User: How does a small protein grip a surface that mixes arginines and lysines with aromatic rings and exposed backbone? The target is a GIY-YIG domain-containing protein from Gammaproteobacteria.

Target sequence: MRLYWDAVESLTCRTAMPLDDPAVKSDWYVYLVRCADGSLYAGVTTDPERRLRQHNGELVGGARYTRARRPVRLVYQERCADRSAACQREAEIKSLSRRQKQSLLKT

Starting minibinder: GEKEKKLQIKNLKKVIKTLKNDKKKAKAAVKEADKTLKKIKMMPEMESSWEELEDVFWDVGWVAELLEDELTDEGIKLLIEFLEELIEMLAQ

Structure prediction before any mutation:
Amino acid sequence: MRLYWDAVESLTCRTAMPLDDPAVKSDWYVYLVRCADGSLYAGVTTDPERRLRQHNGELVGGARYTRARRPVRLVYQERCADRSAACQREAEIKSLSRRQKQSLLKT
Amino acid sequence: GEKEKKLQIKNLKKVIKTLKNDKKKAKAAVKEADKTLKKIKMMPEMESSWEELEDVFWDVGWVAELLEDELTDEGIKLLIEFLEELIEMLAQ
Repeated sequence: MRLYWDAVESLTCRTAMPLDDPAVKSDWYVYLVRCADGSLYAGVTTDPERRLRQHNGELVGGARYTRARRPVRLVYQERCADRSAACQREAEIKSLSRRQKQSLLKT
Repeated sequence: GEKEKKLQIKNLKKVIKTLKNDKKKAKAAVKEADKTLKKIKMMPEMESSWEELEDVFWDVGWVAELLEDELTDEGIKLLIEFLEELIEMLAQ
């Protein structure tokens, strides 16, 4: 499973392949960032890379939480069927134990 | 729609009033804020402004977690500011 997840993560980082699919609307992702203080936070977006830049102050936007804890790093993202599914997945991830979250990030 | 959005704004205003006036009920008000945010997140009309809303949702979630762990005057003030910001966004 490690090899599969690395391949999926690599393909996700190369989302240009989905951009070659002209009929596909924007995908929704749940994502995790690691902040400078070591904390993790989950969010939902159509573009984790753009949100990361907003959180780091490279683009306009971003939450007060992340402004105080820059730099933040994208450590996880997962494609979901729609925004509702991504929000539900976010809630699941937020409820995981520390050990379960660490296991999620290894993959 | 507009009726549901107005209801959620009313609920947020009630939460803010409790946070300002009744510290004994602060933890219950924090839980009510969380329930209200979950309902707002699922409204279809939120997709068009999602990035701006997600910033506020992130900050509310952060402070709500802090307050569930330990009630502080600073945390309550911050939650009120974020909830007021959310109401302004929804009222547009």

Expert: It has to cover nonpolar surface while finding partners for the polar groups it shields from water. All structures and outcomes here are computed predictions, not assay measurements. Each mutant is compared with the working design, the best so far.

User: What does K41L do in the binder's second helix?

Expert: It is predicted to bind worse. Lys41 forms a salt bridge with target Glu90 and a backbone hydrogen bond with target Arg83. Leucine instead meets target Ala7 and Leu11 in a shifted pose, suggesting that lysine helps position the binder.

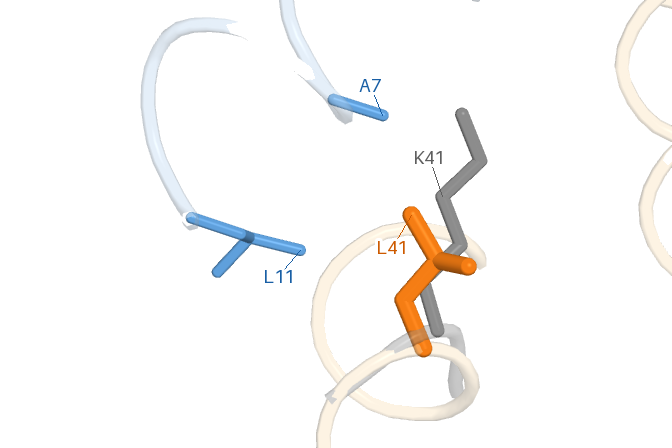
K41L near target Ala7 and Leu11, with the old binder overlaid on the new pose (old side chain gray, new orange, target residues blue). Here and below, any dashes link polar atoms that lie close in one sampled model; a bond that most other predictions lack is treated as absent in the text.

User: And K41F?

Expert: The predicted effect is strongly negative. Phenylalanine rests against target Cys87 but gives up both polar links, and nonpolar contact apparently cannot replace them.

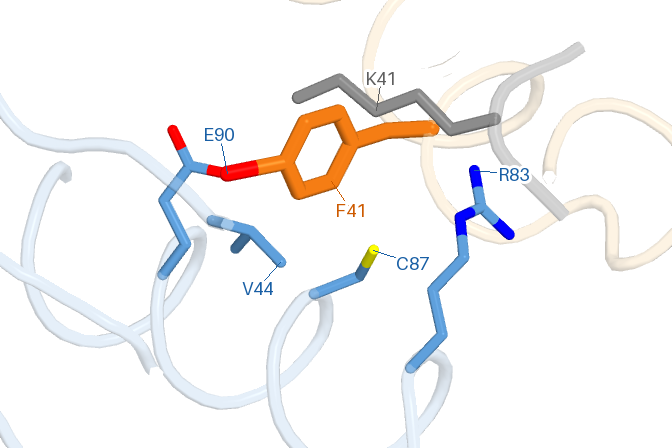
K41F with target Val44, Arg83, Cys87 and Glu90.

User: What about L66D, in the third helix?

Expert: This swap is expected to enhance affinity and enters the working design. Leu66 has no consistent target contact, and aspartate only grazes target Tyr65. Extra negative charge may suit this basic surface, but the direct contacts don't explain the gain.

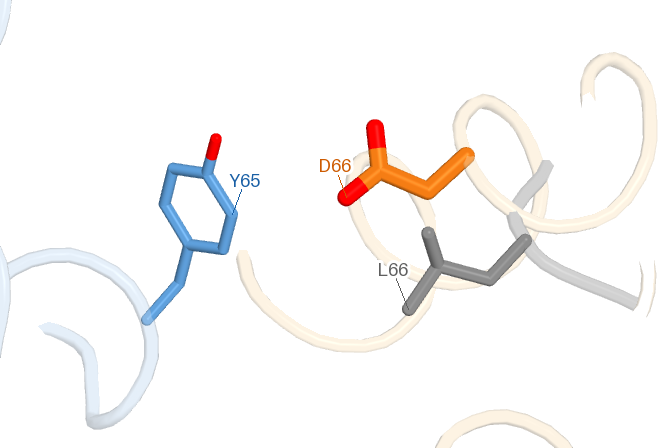
L66D beside target Tyr65.

User: How does D59F fare in that helix?

Expert: It is predicted to be very harmful. Asp59 lies against target Ala63 and Arg64 and hydrogen-bonds to the backbone of Arg64 and Tyr65. A phenyl ring cannot make those bonds, which may be why the mutant cannot be placed reliably.

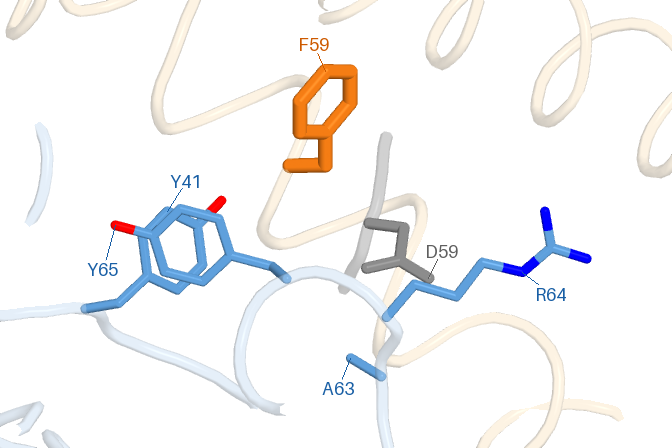
D59F overlaid on the earlier pose, with target Tyr41, Ala63, Arg64 and Tyr65.

User: And E54V?

Expert: Valine is expected to reduce affinity sharply. In the working design, Glu54 reaches from the third helix to hydrogen-bond with target Thr45 and form salt bridges with target Arg50 and Arg51. Short, nonpolar valine presumably forfeits this network, though its binding geometry is uncertain.

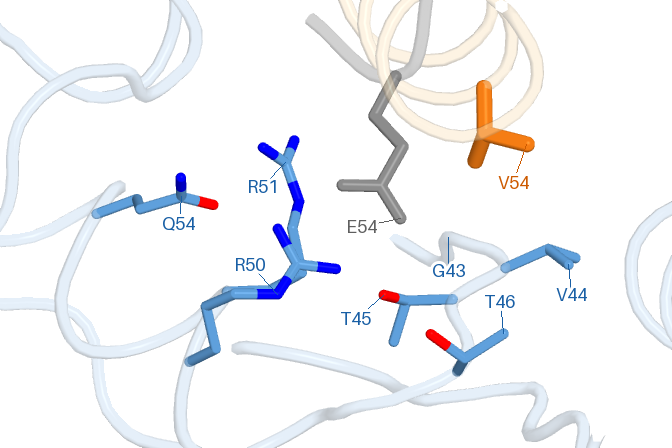
E54V overlaid on the earlier pose, near target Thr45, Arg50 and Arg51.

User: What happens with E47Q?

Expert: It is computed to be highly unfavorable. Both side chains, early in the third helix, lie against target Trp28 and Arg83, so local contacts don't explain it. Losing negative charge near that arginine may matter, as may binder Trp58 losing contact with target Tyr31 and Gly43.

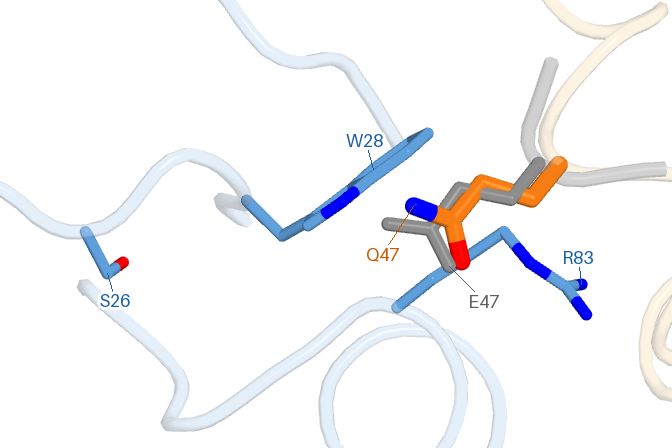
E47Q with target Ser26, Trp28 and Arg83.

User: How about W62F, farther along that helix?

Expert: This mutant is predicted to bind better and becomes the working design. Phenylalanine keeps tryptophan's contacts with target Tyr41 and Tyr65, including the backbone hydrogen bond with Tyr41, and adds target Cys35 and Arg69. Binder Val63 also meets Tyr65 now, so the smaller ring may let the helix fit more closely.

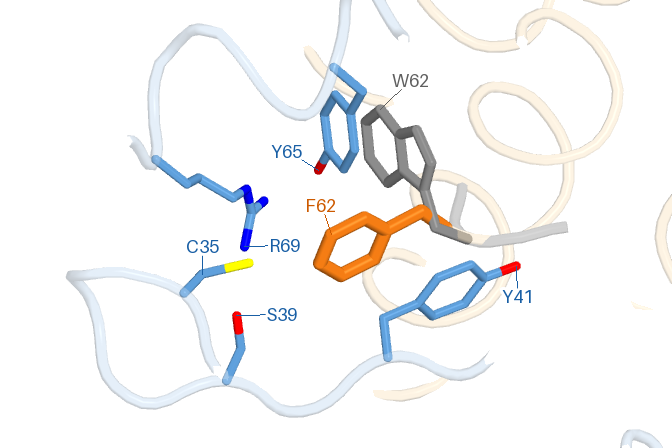
W62F among target Cys35, Tyr41, Tyr65 and Arg69.

User: What does E85W do in the fourth helix?

Expert: Its predicted effect is large and negative. Glu85 forms a salt bridge with target Arg64, whereas tryptophan finds no lasting partner. Binder Glu54 also changes partners, losing target Thr45 and Arg50, so the cost may extend beyond the swapped position.

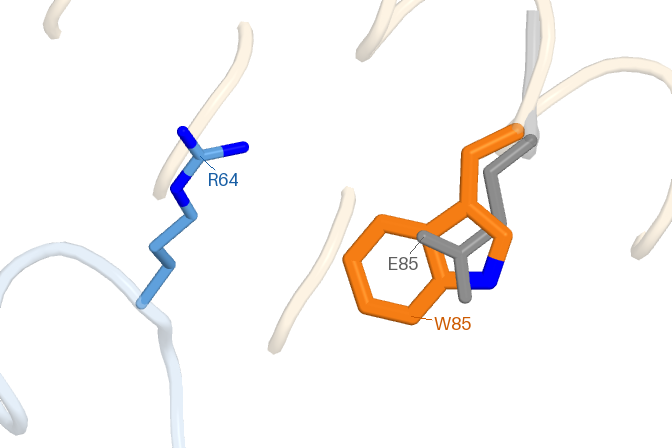
E85W beside target Arg64.

User: And D59E?

Expert: It is predicted to bind much worse. Glutamate keeps the hydrogen bond to the backbone of target Tyr65 but loses aspartate's hold on Ala63 and Arg64, and the binder shifts. The charge is unchanged, so the extra methylene probably spoils the fit.

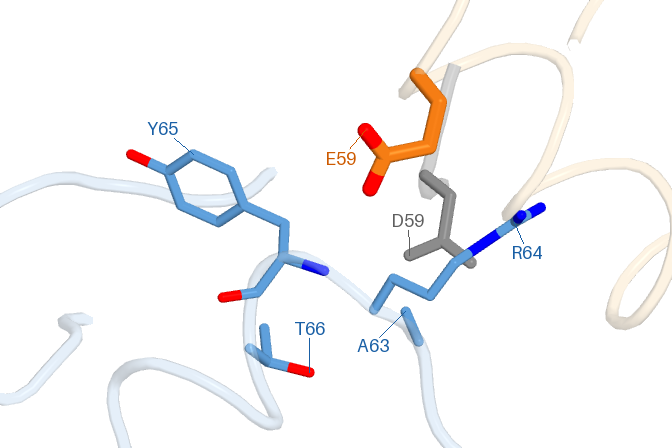
D59E with target Ala63, Arg64, Tyr65 and Thr66.

User: What about W50L, in the third helix?

Expert: This swap is expected to reduce affinity greatly. Trp50 nestles among target Trp28, Val44, Arg83 and Cys87 and hydrogen-bonds to the Val44 backbone. Leucine lacks both the broad ring and its NH donor, a likely reason that no dependable binding arrangement emerges.

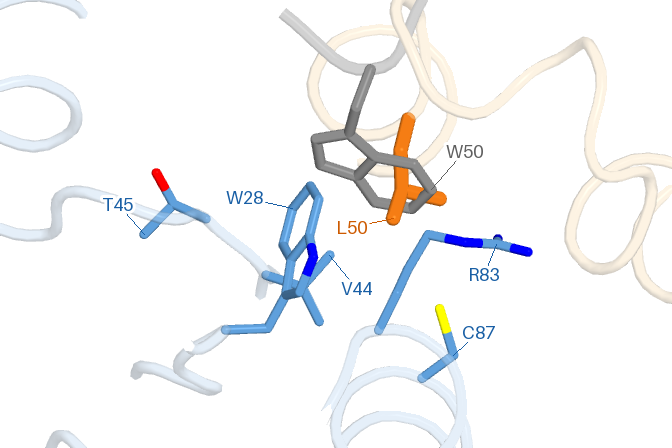
W50L overlaid on the earlier pose, with target Trp28, Val44, Arg83 and Cys87.

User: How does D59Q compare?

Expert: Glutamine is computed to be very unfavorable. It only brushes target Arg64 and Tyr65, without aspartate's bonds to their backbone, and the pose moves. A longer, neutral side chain seems a poor match despite being polar.

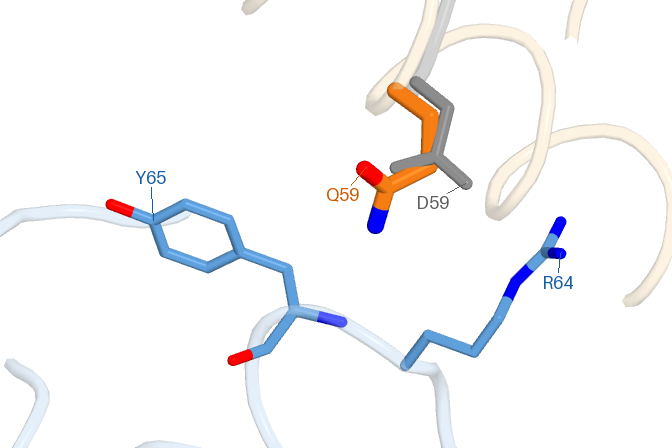
D59Q near target Arg64 and Tyr65, with the old binder overlaid on the new pose.

User: And F62D?

Expert: That is predicted to be severely harmful. Phe62 contacts target Cys35, Tyr41, Tyr65 and Arg69, while aspartate retains only Tyr65. Despite the nearby arginine, this patch appears to prefer a ring to a small acid.

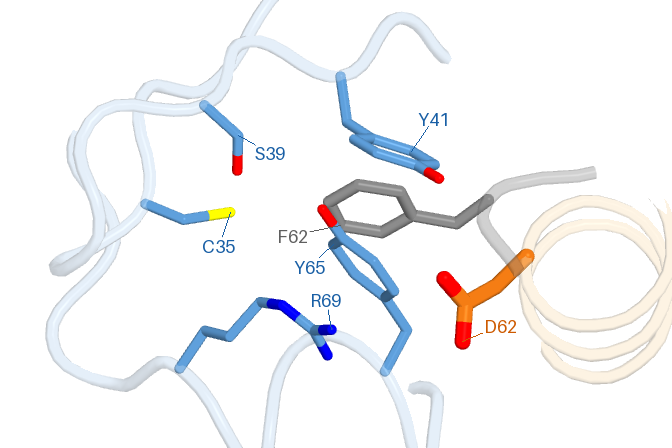
F62D among target Cys35, Tyr41, Tyr65 and Arg69.

User: What does V63M do next door?

Expert: The mutant is predicted to bind far worse. Val63 sits against target Tyr65, and the longer methionine may not fit there. With no trustworthy placement for the mutant, that remains a guess.

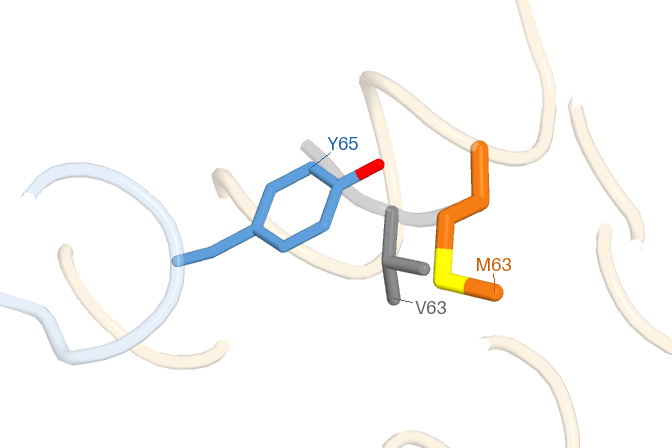
V63M overlaid on the earlier pose, beside target Tyr65.

User: How about W58D, in the same helix?

Expert: The predicted effect is positive, and the swap joins the working design. Trp58 contacts target Tyr31, Val33, Tyr41, Ala42, Gly43, His55 and Ala63 and hydrogen-bonds to Thr66. Aspartate trades these for a hydrogen bond to target Tyr31 and a salt bridge with Arg51, although it sits near the like-charged target Glu90. Elsewhere, binder Asp34 pairs with target Lys94, and binder Lys38 and Lys41 meet target Ala91 and Cys87, respectively. The new polar links and closer second helix plausibly outweigh the lost ring.

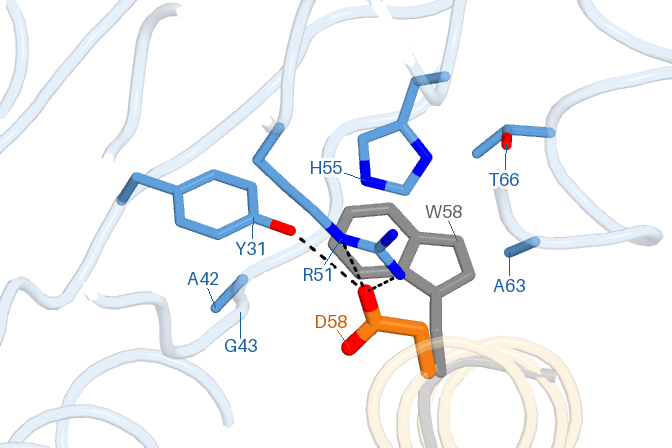
W58D with target Tyr31, Arg51, His55 and Thr66.

User: And D34K, in the second helix?

Expert: It is predicted to be harmless, with essentially no change, so the working design keeps Asp34. Lysine loses the salt bridge with target Lys94 and scarcely reaches that residue. Binder Glu65 pairs with Lys94 instead, perhaps compensating.

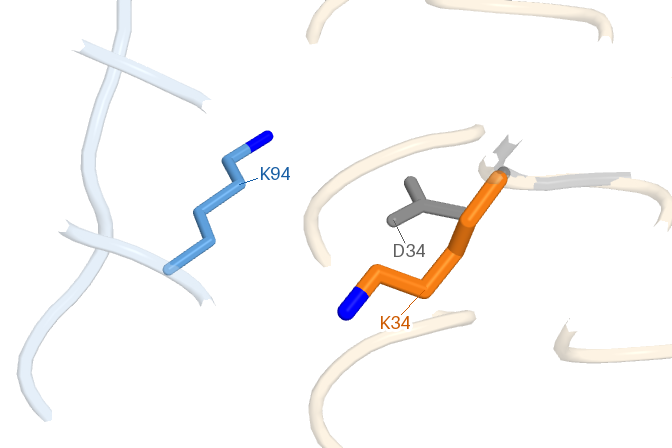
D34K beside target Lys94.

User: What does D59L do?

Expert: Leucine is expected to reduce affinity substantially, and the mutant's position on the target is unresolved. It resembles aspartate in shape but cannot hydrogen-bond to the backbone of target Arg64 and Tyr65. Taken with phenylalanine, glutamate and glutamine, it suggests that this position needs both a carboxylate and a short reach.

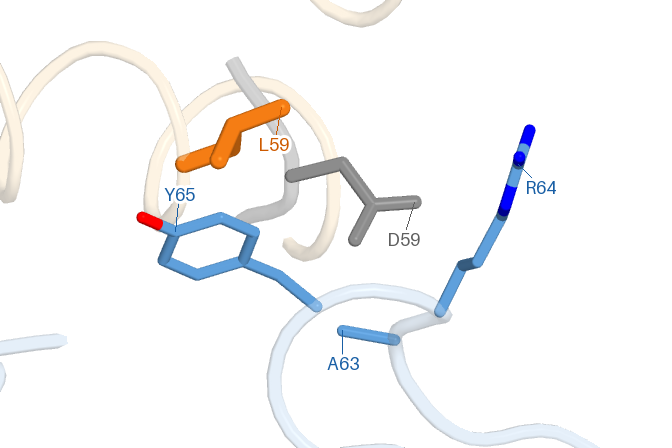
D59L overlaid on the earlier pose, with target Ala63, Arg64 and Tyr65.

User: Which design ranks highest overall?

Expert: The one carrying L66D, W62F and W58D. It is predicted to bind far better than the start, with a confidently modelled interface.

Final sequence: GEKEKKLQIKNLKKVIKTLKNDKKKAKAAVKEADKTLKKIKMMPEMESSWEELEDVFDDVGFVAEDLEDELTDEGIKLLIEFLEELIEMLAQ

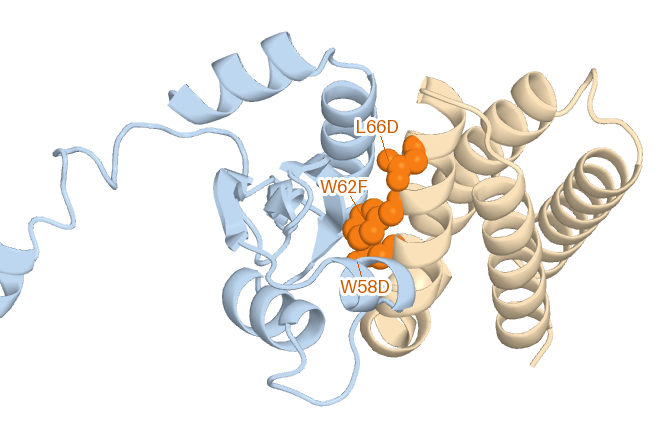
The final complex, with the target pale blue, the binder pale orange and the side chains changed by L66D, W62F and W58D as orange spheres.

User: What does this target want from a binder?

Expert: The predictions favor an acidic third helix with well-placed rings. Binder Asp59 fits the target backbone at Arg64 and Tyr65, binder Glu54 and Asp58 engage the basic patch around target Arg51, and binder Glu47 pairs with target Arg83. Aspartate is also favored at binder position 66, where it hydrogen-bonds to target Tyr41 and Tyr65 in the final model.

For nonpolar contact, they favor binder Trp50 against target Trp28 and Val44, with Phe62 and the compact Val63 against target Tyr65. From the flanking helices, binder Lys41 pairs with target Glu90, and glutamate is preferred to tryptophan at binder position 85, near target Arg64. Binder position 34 appears to accept either charge.

The predictions argue against replacing the charged anchors with hydrophobic residues, neutralizing Glu47, lengthening Asp59 or Val63, or removing the rings at binder positions 50 and 62. Bulk alone is a poor guide, since at position 58 a small acid with suitable partners is predicted to outperform a tryptophan with extensive contacts.